User: A tyrosine on a loop beside a hydrophobic helix face marks this site on a bacterial DUF507 family protein. What does a minibinder need there?

Target: MRRVSVDSLRPGMKLAKPVIKDMTTLLGEGTELTDRLIAKIKNLTIADVVIDAPREDGITKETLLRQLDLRFQDRDTEPYMALIKRLVREHIEDIHE

Starting binder: NNNNRRKGLNVAPKSYEEKEDEIDGKKVRVIRITLLPLFIDGESIRTQELIVIVPADSSEEKKEEEITIKLKKFLKENFPQ

Co-folded model of the target and the binder:
């Protein structure tokens, strides 16, 4: 399980622990978050929640490389962006080898 | 360097600029690349600038070499493992 800032919540995440305010359970353990529920949580005065997420499934090399490609999409023609992308890719592969 | 809860740090480009300047009577080219290091498990978003200063007549290969040195250092410092 992981503690996740409310600003980092995404639909499809599941609560590992209930969200409690003023001794009242507002969302129960195992609740799958939707955009509506995330908006409700953001209106509470809490900083984070506990999410049921496997540690291994959080970060994989394939995920990092896919995100890298997306973040540099449409920027390959800018000066040095291809070089920077390649160097970041090589670093990701080195730390996962 | 071991309280690294932010495994999988990624990088997004923010901006690039290059301008001519003069230092100690020599013309130089100042390359400023602004990057956004991203943490997959967190939301701390702080920009980072890579500043490369080379002689004004430097080749593209020289500029790429200096950028490579700075970027590798930045990655090692932010992704130690």
């Amino acid at each position: 399980m992981r503690r996740v800032s409310v600003d980092s919540l995404r639909p499809g995440m599941k609560l590992a622990k209930p969200v409690i305010k003023d001794m009242t359970t507002l969302l129960g353990e195992g609740t799958e978050l939707t955009d509506r529920l995330i908006a409700k949580i953001k209106n509470l005065t809490i900083a984070d929640v506990v999410i049921d997420a496997p540690r291994e499934d959080g970060i994989t090399k394939e995920t990092l490389l896919r995100q890298l490609d997306l973040r540099f999409q449409d920027r390959d023609t800018e000066p040095y962006m291809a070089l920077i992308k390649r160097l970041v890719r090589e670093h990701i592969e080195d730390i996962h080898e | 360097n071991n309280n690294n809860r932010r495994k999988g740090l990624n990088v997004a480009p923010k901006s690039y600029e290059e301008k001519e300047d003069e230092i100690d009577g020599k013309k130089v080219r100042v390359i400023r690349i602004t990057l956004l290091p991203l943490f997959i498990d967190g939301e701390s978003i702080r920009t980072q600038e890579l500043i490369v200063i080379v002689p004004a007549d430097s080749s593209e290969e020289k500029k790429e070499e200096e950028i490579t040195i700075k970027l590798k250092k930045f990655l090692k410092e932010n992704f130690p493992q």

Expert: Every structure and binding effect discussed here is a computational prediction, not a measurement. Each mutant is compared with the template, the best design so far. Mutated residues belong to the binder, and the partners they touch belong to the target.

User: Gly8 grazes target Leu64, Tyr16 rests on Pro79 and Tyr80, and Thr68 meets Leu87. Would methionine in place of Gly8, glutamine in place of Tyr16 and leucine in place of Thr68 be worth keeping?

Expert: No, predicted binding declines. Met8 finds no stable partner, Leu68 keeps Leu87, and Gln16 hydrogen-bonds to the backbone of Tyr80 and Met81. The binder shifts, and its Glu60 and Lys63 lose Tyr80, which may outweigh those bonds.

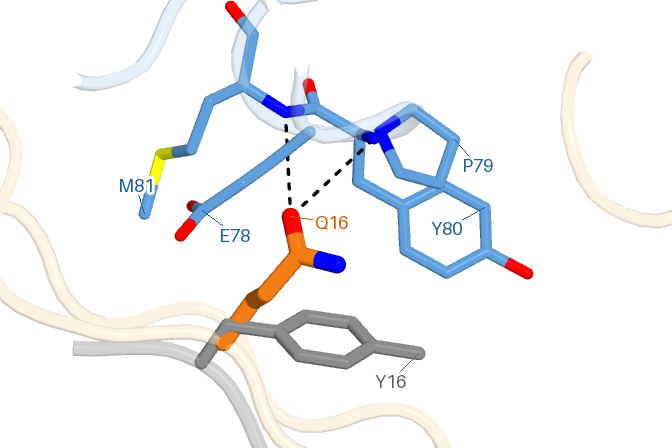
Glutamine (orange) in place of Tyr16 (gray), with target Glu78, Pro79, Tyr80 and Met81 (blue). Throughout, dashed lines are the polar contacts of just the one model drawn; the text follows the consensus of the predictions, so the two can differ.

User: Assume histidine in place of Asn10, which skims target residues including Gln67 and Ile92. Is binding predicted to drop?

Expert: No, it is predicted to stay level. His10 settles against both in a shifted pose, to no evident benefit.

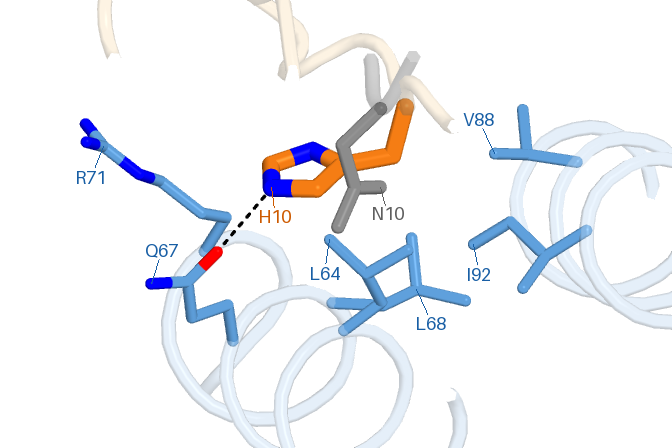
Histidine in place of Asn10, near target Gln67 and Ile92.

User: Lys7 has no stable partner, while Glu64 lies against target Tyr80 and Leu83. Is arginine in place of each a help, a hindrance or neither?

Expert: Neither, really, as modelled. The pose moves, Arg7 brushes Ile59, and Arg64 keeps the same partners, suggesting that either long side chain can supply this packing.

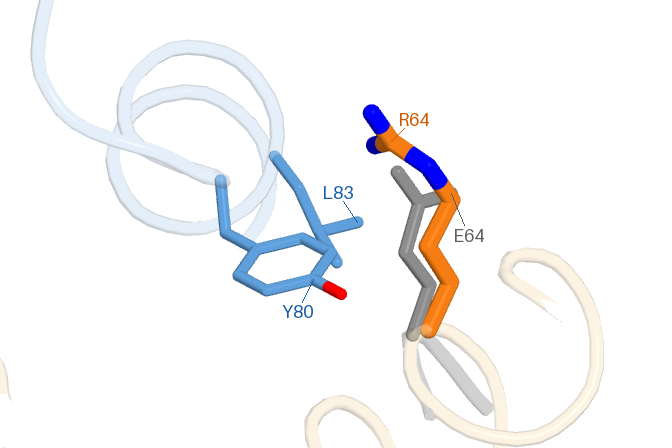
Arginine in place of Glu64, poses overlaid, with target Tyr80 and Leu83.

User: Glu60 hydrogen-bonds to target Tyr80, and Leu71 sits on Ile84 and Leu87. What follows from phenylalanine in place of Glu60 and arginine in place of Leu71?

Expert: Decline, by prediction. No reliable pose emerges. Losing a hydrogen bond and pushing a charge against hydrocarbon could both contribute.

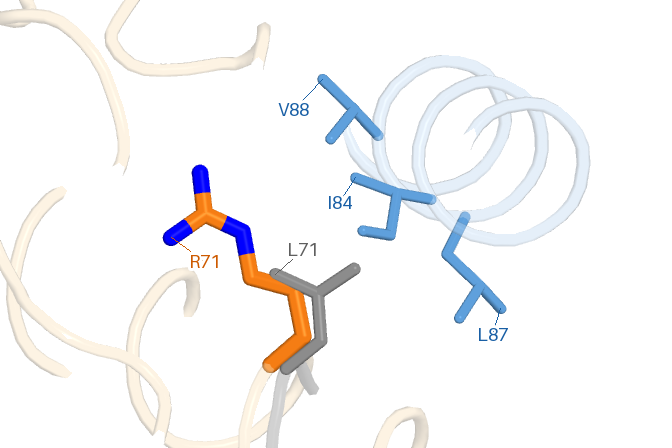
Arginine in place of Leu71, laid onto the template's pose, with target Ile84, Leu87 and Val88.

User: Asp41 lacks a steady contact, while Lys72 grazes target Leu87 and Lys76 grazes His91. Would glutamine in place of Asp41, isoleucine in place of Lys72 and aspartate in place of Lys76 be worth adopting?

Expert: No, computed binding weakens. The pose shifts, Gln41 and Ile72 hold nothing, and Asp76 only skims His91. These contacts don't explain the loss.

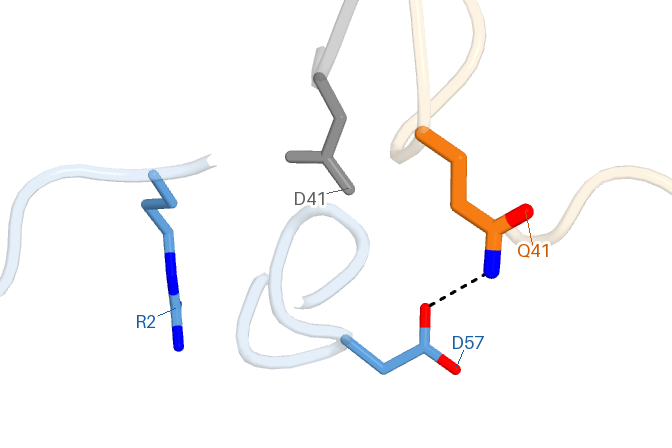
Glutamine in place of Asp41, with target Arg2 and Asp57.

User: Assume serine in place of the unengaged Lys7, asparagine in place of Leu71 and serine in place of Leu75. Those leucines cover target Ile84, Leu87, Val88 and His91. Does binding drop?

Expert: Yes, it is predicted to drop steeply, with no dependable pose. Small polar side chains probably cannot cover that largely hydrophobic face.

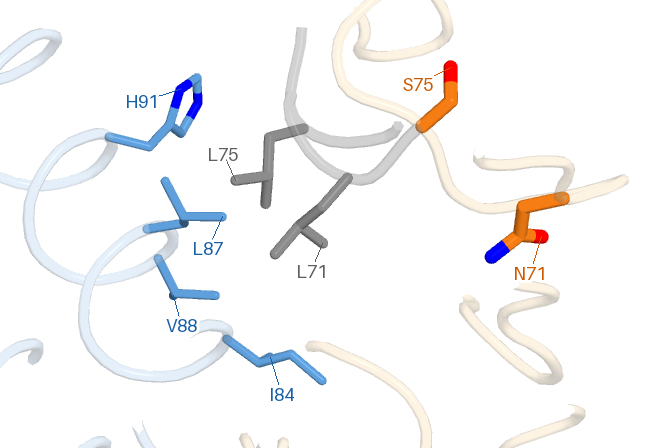
Asparagine in place of Leu71 and serine in place of Leu75, laid onto the template's pose, with target Ile84, Leu87, Val88 and His91.

User: What is your verdict on alanine in place of Pro37, aspartate in place of Glu43 and arginine in place of Lys76? Of these, only Lys76 has a partner, faintly touching target His91.

Expert: A predicted help, so this mutant becomes the template. Asp43 meets the oppositely charged Arg3, Ala37 stays free, and Arg76 still skims His91. In the shifted pose, binder Arg5 bonds backbone to backbone with Ile59, and binder Leu35 reaches Ile84. No single mutation can take the credit.

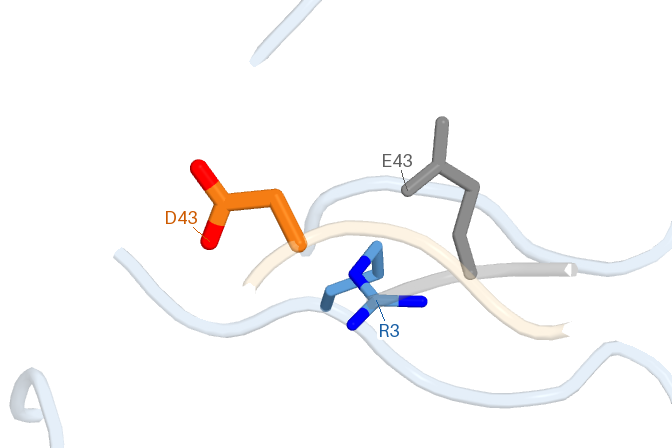
Aspartate in place of Glu43, poses overlaid, with target Arg3.

User: Asn4 has no regular partner, and Ala12 touches target Arg71. What comes of threonine in place of Asn4 and leucine in place of Ala12?

Expert: Nothing, for predicted binding. Leu12 keeps Arg71, and contacts gained and lost as the binder moves seem to cancel.

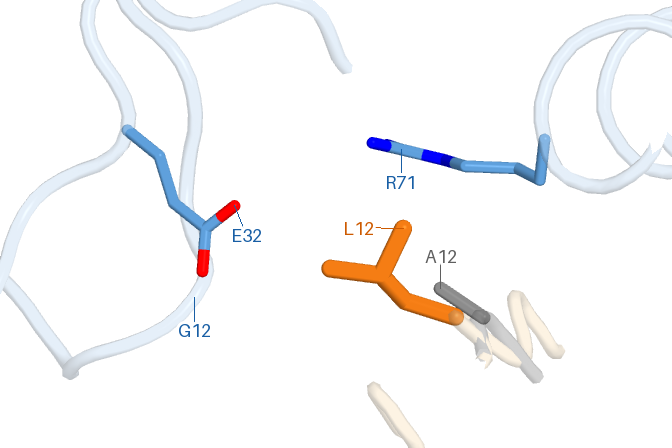
Leucine in place of Ala12, poses overlaid, with target Gly12, Glu32 and Arg71.

User: Pro13 nestles among target Phe72, Arg75 and Met81, Ser15 is unengaged, and Lys72 brushes Leu87. Would threonine in place of Pro13, alanine in place of Ser15 and glutamate in place of Lys72 be worth keeping?

Expert: No, predicted binding falls sharply. Thr13 hydrogen-bonds with Arg75 and Pro79 but loses the ring's packing, while contacts at the other two positions hardly change. Polar bonds may be poor substitutes for that nonpolar fit.

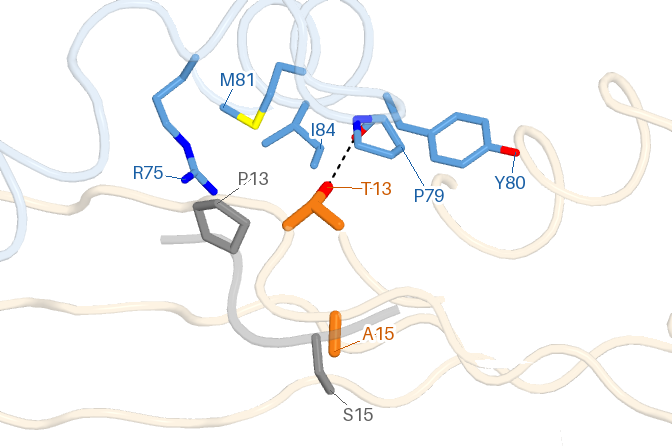
Threonine in place of Pro13 and alanine in place of Ser15, poses overlaid, near target Arg75, Pro79 and Met81.

User: Assume histidine in place of that same Pro13 and aspartate in place of Ile40, which leans on target Ile59. Is a drop expected?

Expert: Yes, binding is expected to drop. His13 keeps Met81 and bonds to Glu78 but loses Phe72 and Arg75, and Asp40 releases Ile59. Lost packing at either position could be responsible.

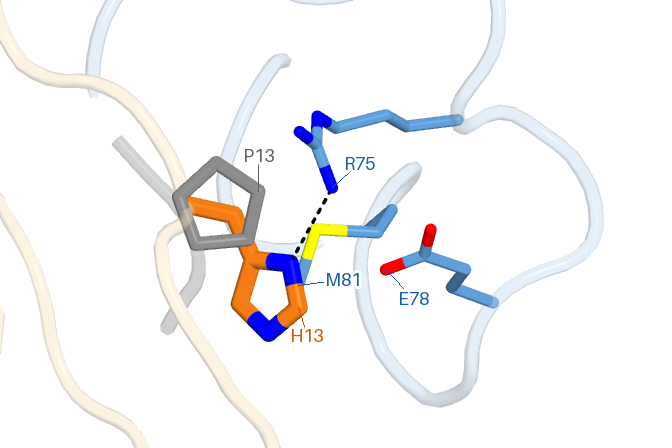
Histidine in place of Pro13, poses overlaid, with target Arg75, Glu78 and Met81.

User: Help, hindrance or neither: histidine in place of the free Asn4, and arginine in place of Leu75, which rests on target His91?

Expert: A hindrance, as modelled. His4 stays free and the arginine keeps His91, but the binder shifts and loses its backbone bond to Ile59. A long, charged side chain may fit less comfortably here.

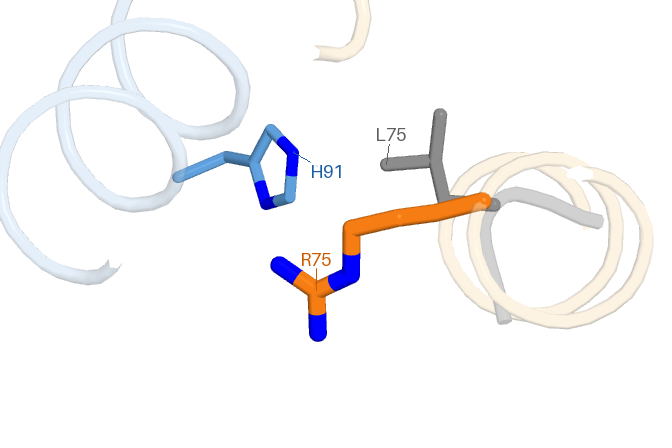
Arginine in place of Leu75, poses overlaid, with target His91.

User: What is the effect of serine in place of the free Asn4, alone?

Expert: None, by prediction. Ser4 finds no lasting contact either.

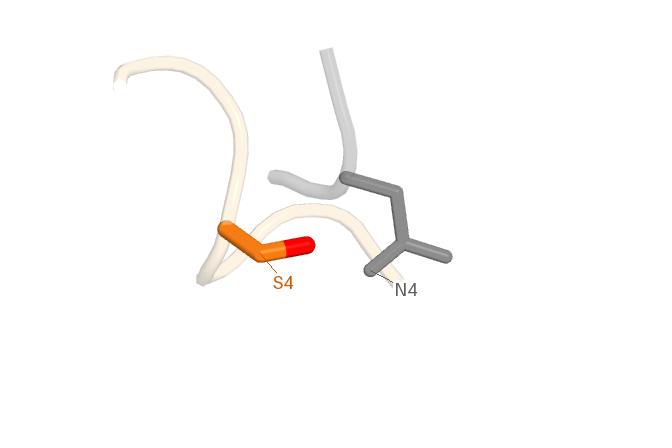
Serine in place of Asn4, with no target residue close enough to draw.

User: Would threonine in place of Ile45, which just reaches target Ser5, be worth keeping?

Expert: Not especially; predicted binding barely changes. That faint contact disappears, so it probably contributes little.

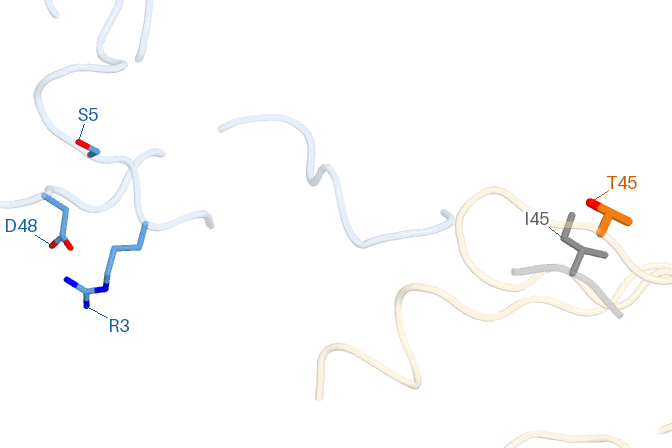
Threonine in place of Ile45, with target Arg3, Ser5 and Asp48.

User: Asp43 touches target Arg3, Lys63 meets Tyr80, and Leu71 covers Ile84 and Leu87. Assume glutamate in place of Asp43, glutamine in place of Lys63 and lysine in place of Leu71. Does binding drop?

Expert: Yes, the predicted drop is large. Glu43 loses Arg3, Gln63 hydrogen-bonds to Tyr80, and Lys71 still lies on Ile84 and Leu87. Charge on that hydrophobic patch is a plausible cause, though not isolated.

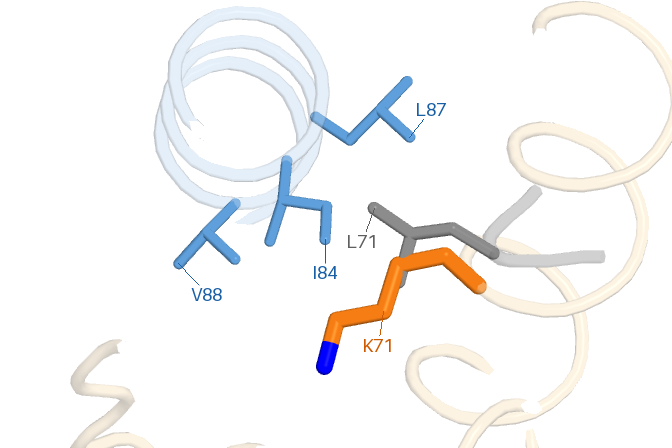
Lysine in place of Leu71, with target Ile84, Leu87 and Val88.

User: What is your verdict on methionine in place of Leu71, on that same patch, with tyrosine in place of Phe79, which touches target Ile95 and makes a backbone hydrogen bond to His91?

Expert: A help in the predictions, and both enter the template. Met71 keeps Ile84 and Leu87, while Tyr79 lies against His91, Ile95 and His96 and hydrogen-bonds to His96. Methionine stays nonpolar and tyrosine adds a hydroxyl to the ring; either could underlie the gain.

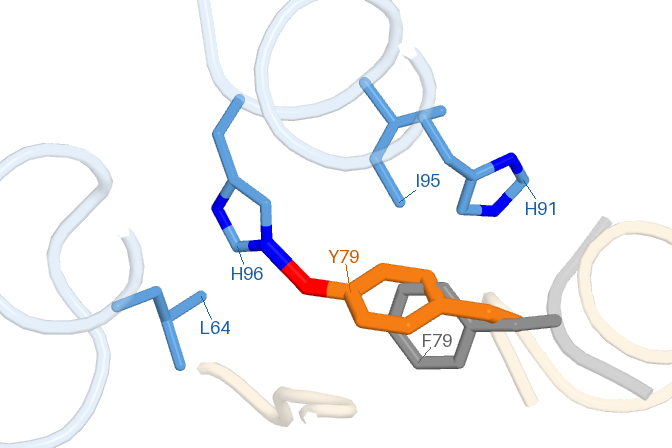
Tyrosine in place of Phe79, with target Leu64, His91, Ile95 and His96.

User: Asn10 now touches target Leu64 and Leu68, bonding to the former's backbone. What is your a verdict on isoleucine in place of Asn10?

Expert: Improvement, as computed, making this the template. Ile10 rests on Gln67, binder Val11 gains Phe72, and binder Asn4 bonds to the backbone of Ile95. Histidine also reaches Gln67 without benefit on the starting template, so the branched hydrocarbon may work by seating its strand better.

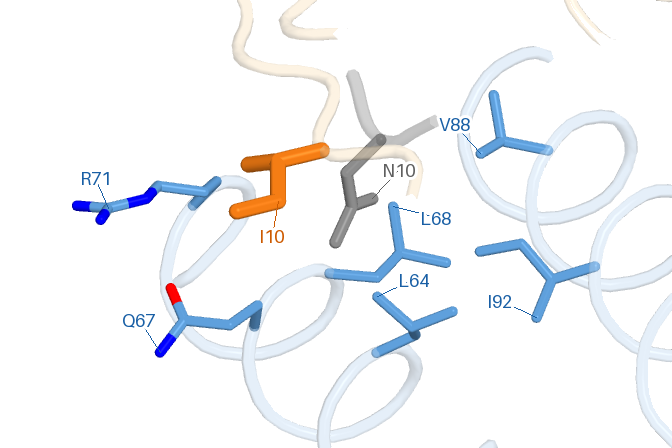
Isoleucine in place of Asn10, near target Leu64, Gln67 and Leu68.

User: Val11 touches target Phe72 and Val88, and Thr68 meets Leu87. Would phenylalanine in place of Val11 and valine in place of Thr68 be worth adopting?

Expert: No, predicted binding declines greatly. Val68 adds Leu83, but Phe11 loses Phe72, and hydrogen bonds from binder Asn4, Arg5 and Leu75 disappear. The ring may be too bulky.

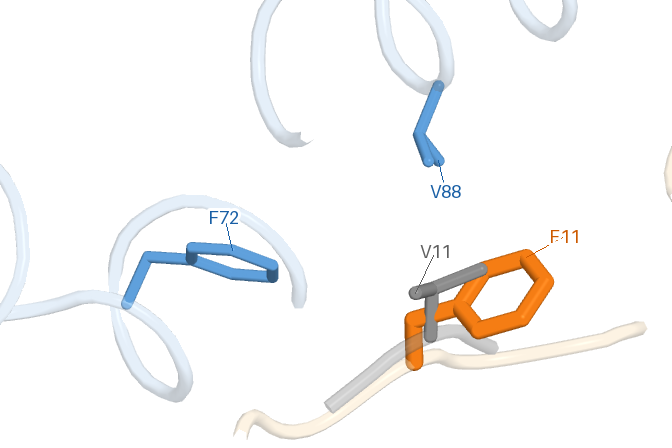
Phenylalanine in place of Val11, with target Phe72 and Val88.

User: Assume phenylalanine in place of Leu35, which contacts target Ile84, and proline in place of the unengaged Thr47. Does binding fall?

Expert: Yes, it is predicted to fall. Phe35 adds Phe72 and Met81, but binder Ile33 loses Ile84. The ring may crowd its neighbour, or proline, lacking a backbone NH, may disturb its strand.

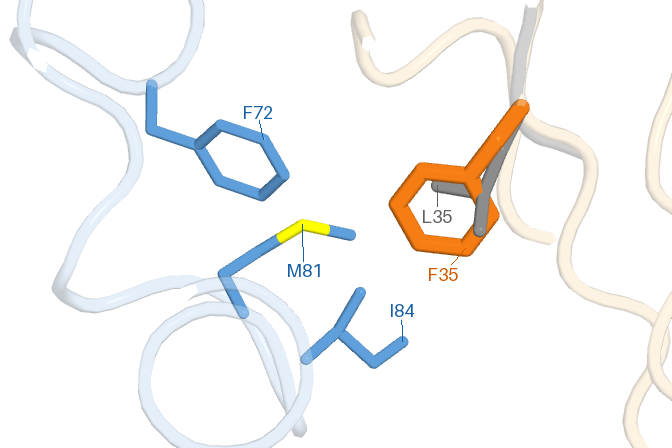
Phenylalanine in place of Leu35, with target Phe72, Met81 and Ile84.

User: Ala12 meets target Arg71, and Ile33 touches Tyr80 and Ile84. Do arginine in place of Ala12 and proline in place of Ile33 help, hinder or neither?

Expert: They are predicted to hinder severely. The pose shifts, Arg12 stays against Arg71, and Pro33 loses Tyr80. Neighbouring positive charges and a disrupted strand are both possible causes.

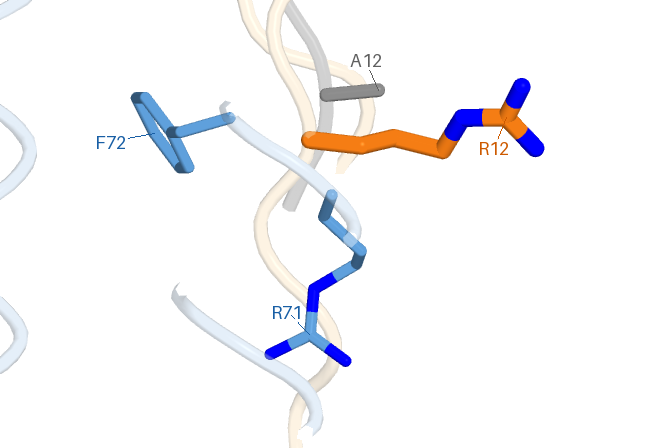
Arginine in place of Ala12, poses overlaid, with target Arg71 and Phe72.

User: Which design comes out best, and what does this target want?

Expert: The best carries Ile10, Ala37, Asp43, Met71, Arg76 and Tyr79, and is predicted to bind far better than the start, with a confidently modelled interface.

Its sequence: NNNNRRKGLIVAPKSYEEKEDEIDGKKVRVIRITLLALFIDGDSIRTQELIVIVPADSSEEKKEEEITIKMKKFLRENYPQ

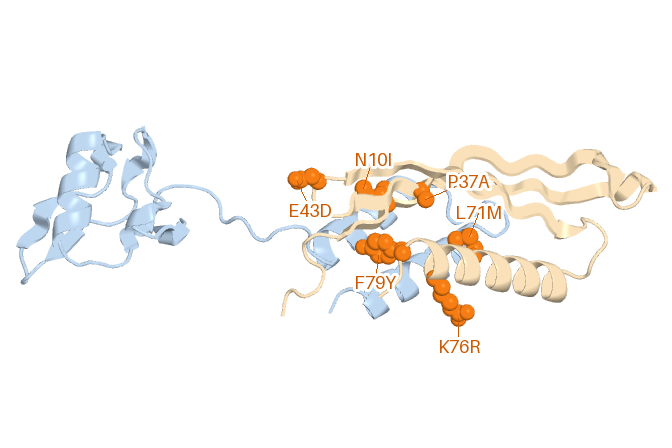
The final complex, target pale blue and binder pale orange, with side chains that differ from the start as orange spheres.

The predictions favor nonpolar cover for target Ile84, Leu87, Val88 and His91, supplied by binder Met71 and Leu75 with Ile33 and Leu35. They favor compact Val11 and Pro13 against target Phe72, isoleucine at binder position 10, and Tyr79 reaching target His96. The target's loop tyrosine, Tyr80, stays surrounded by binder Tyr16, Lys63, Glu64 and Ile67, with a hydrogen bond from Glu60.

They disfavor charged or small polar side chains at binder positions 71 and 75, aromatic bulk at 11 and 35, polar replacements for Pro13, and new strand prolines, though these lessons all come from combined mutations. Added contacts alone are a poor guide: several mutants gain them while losing existing packing, and their predicted binding falls.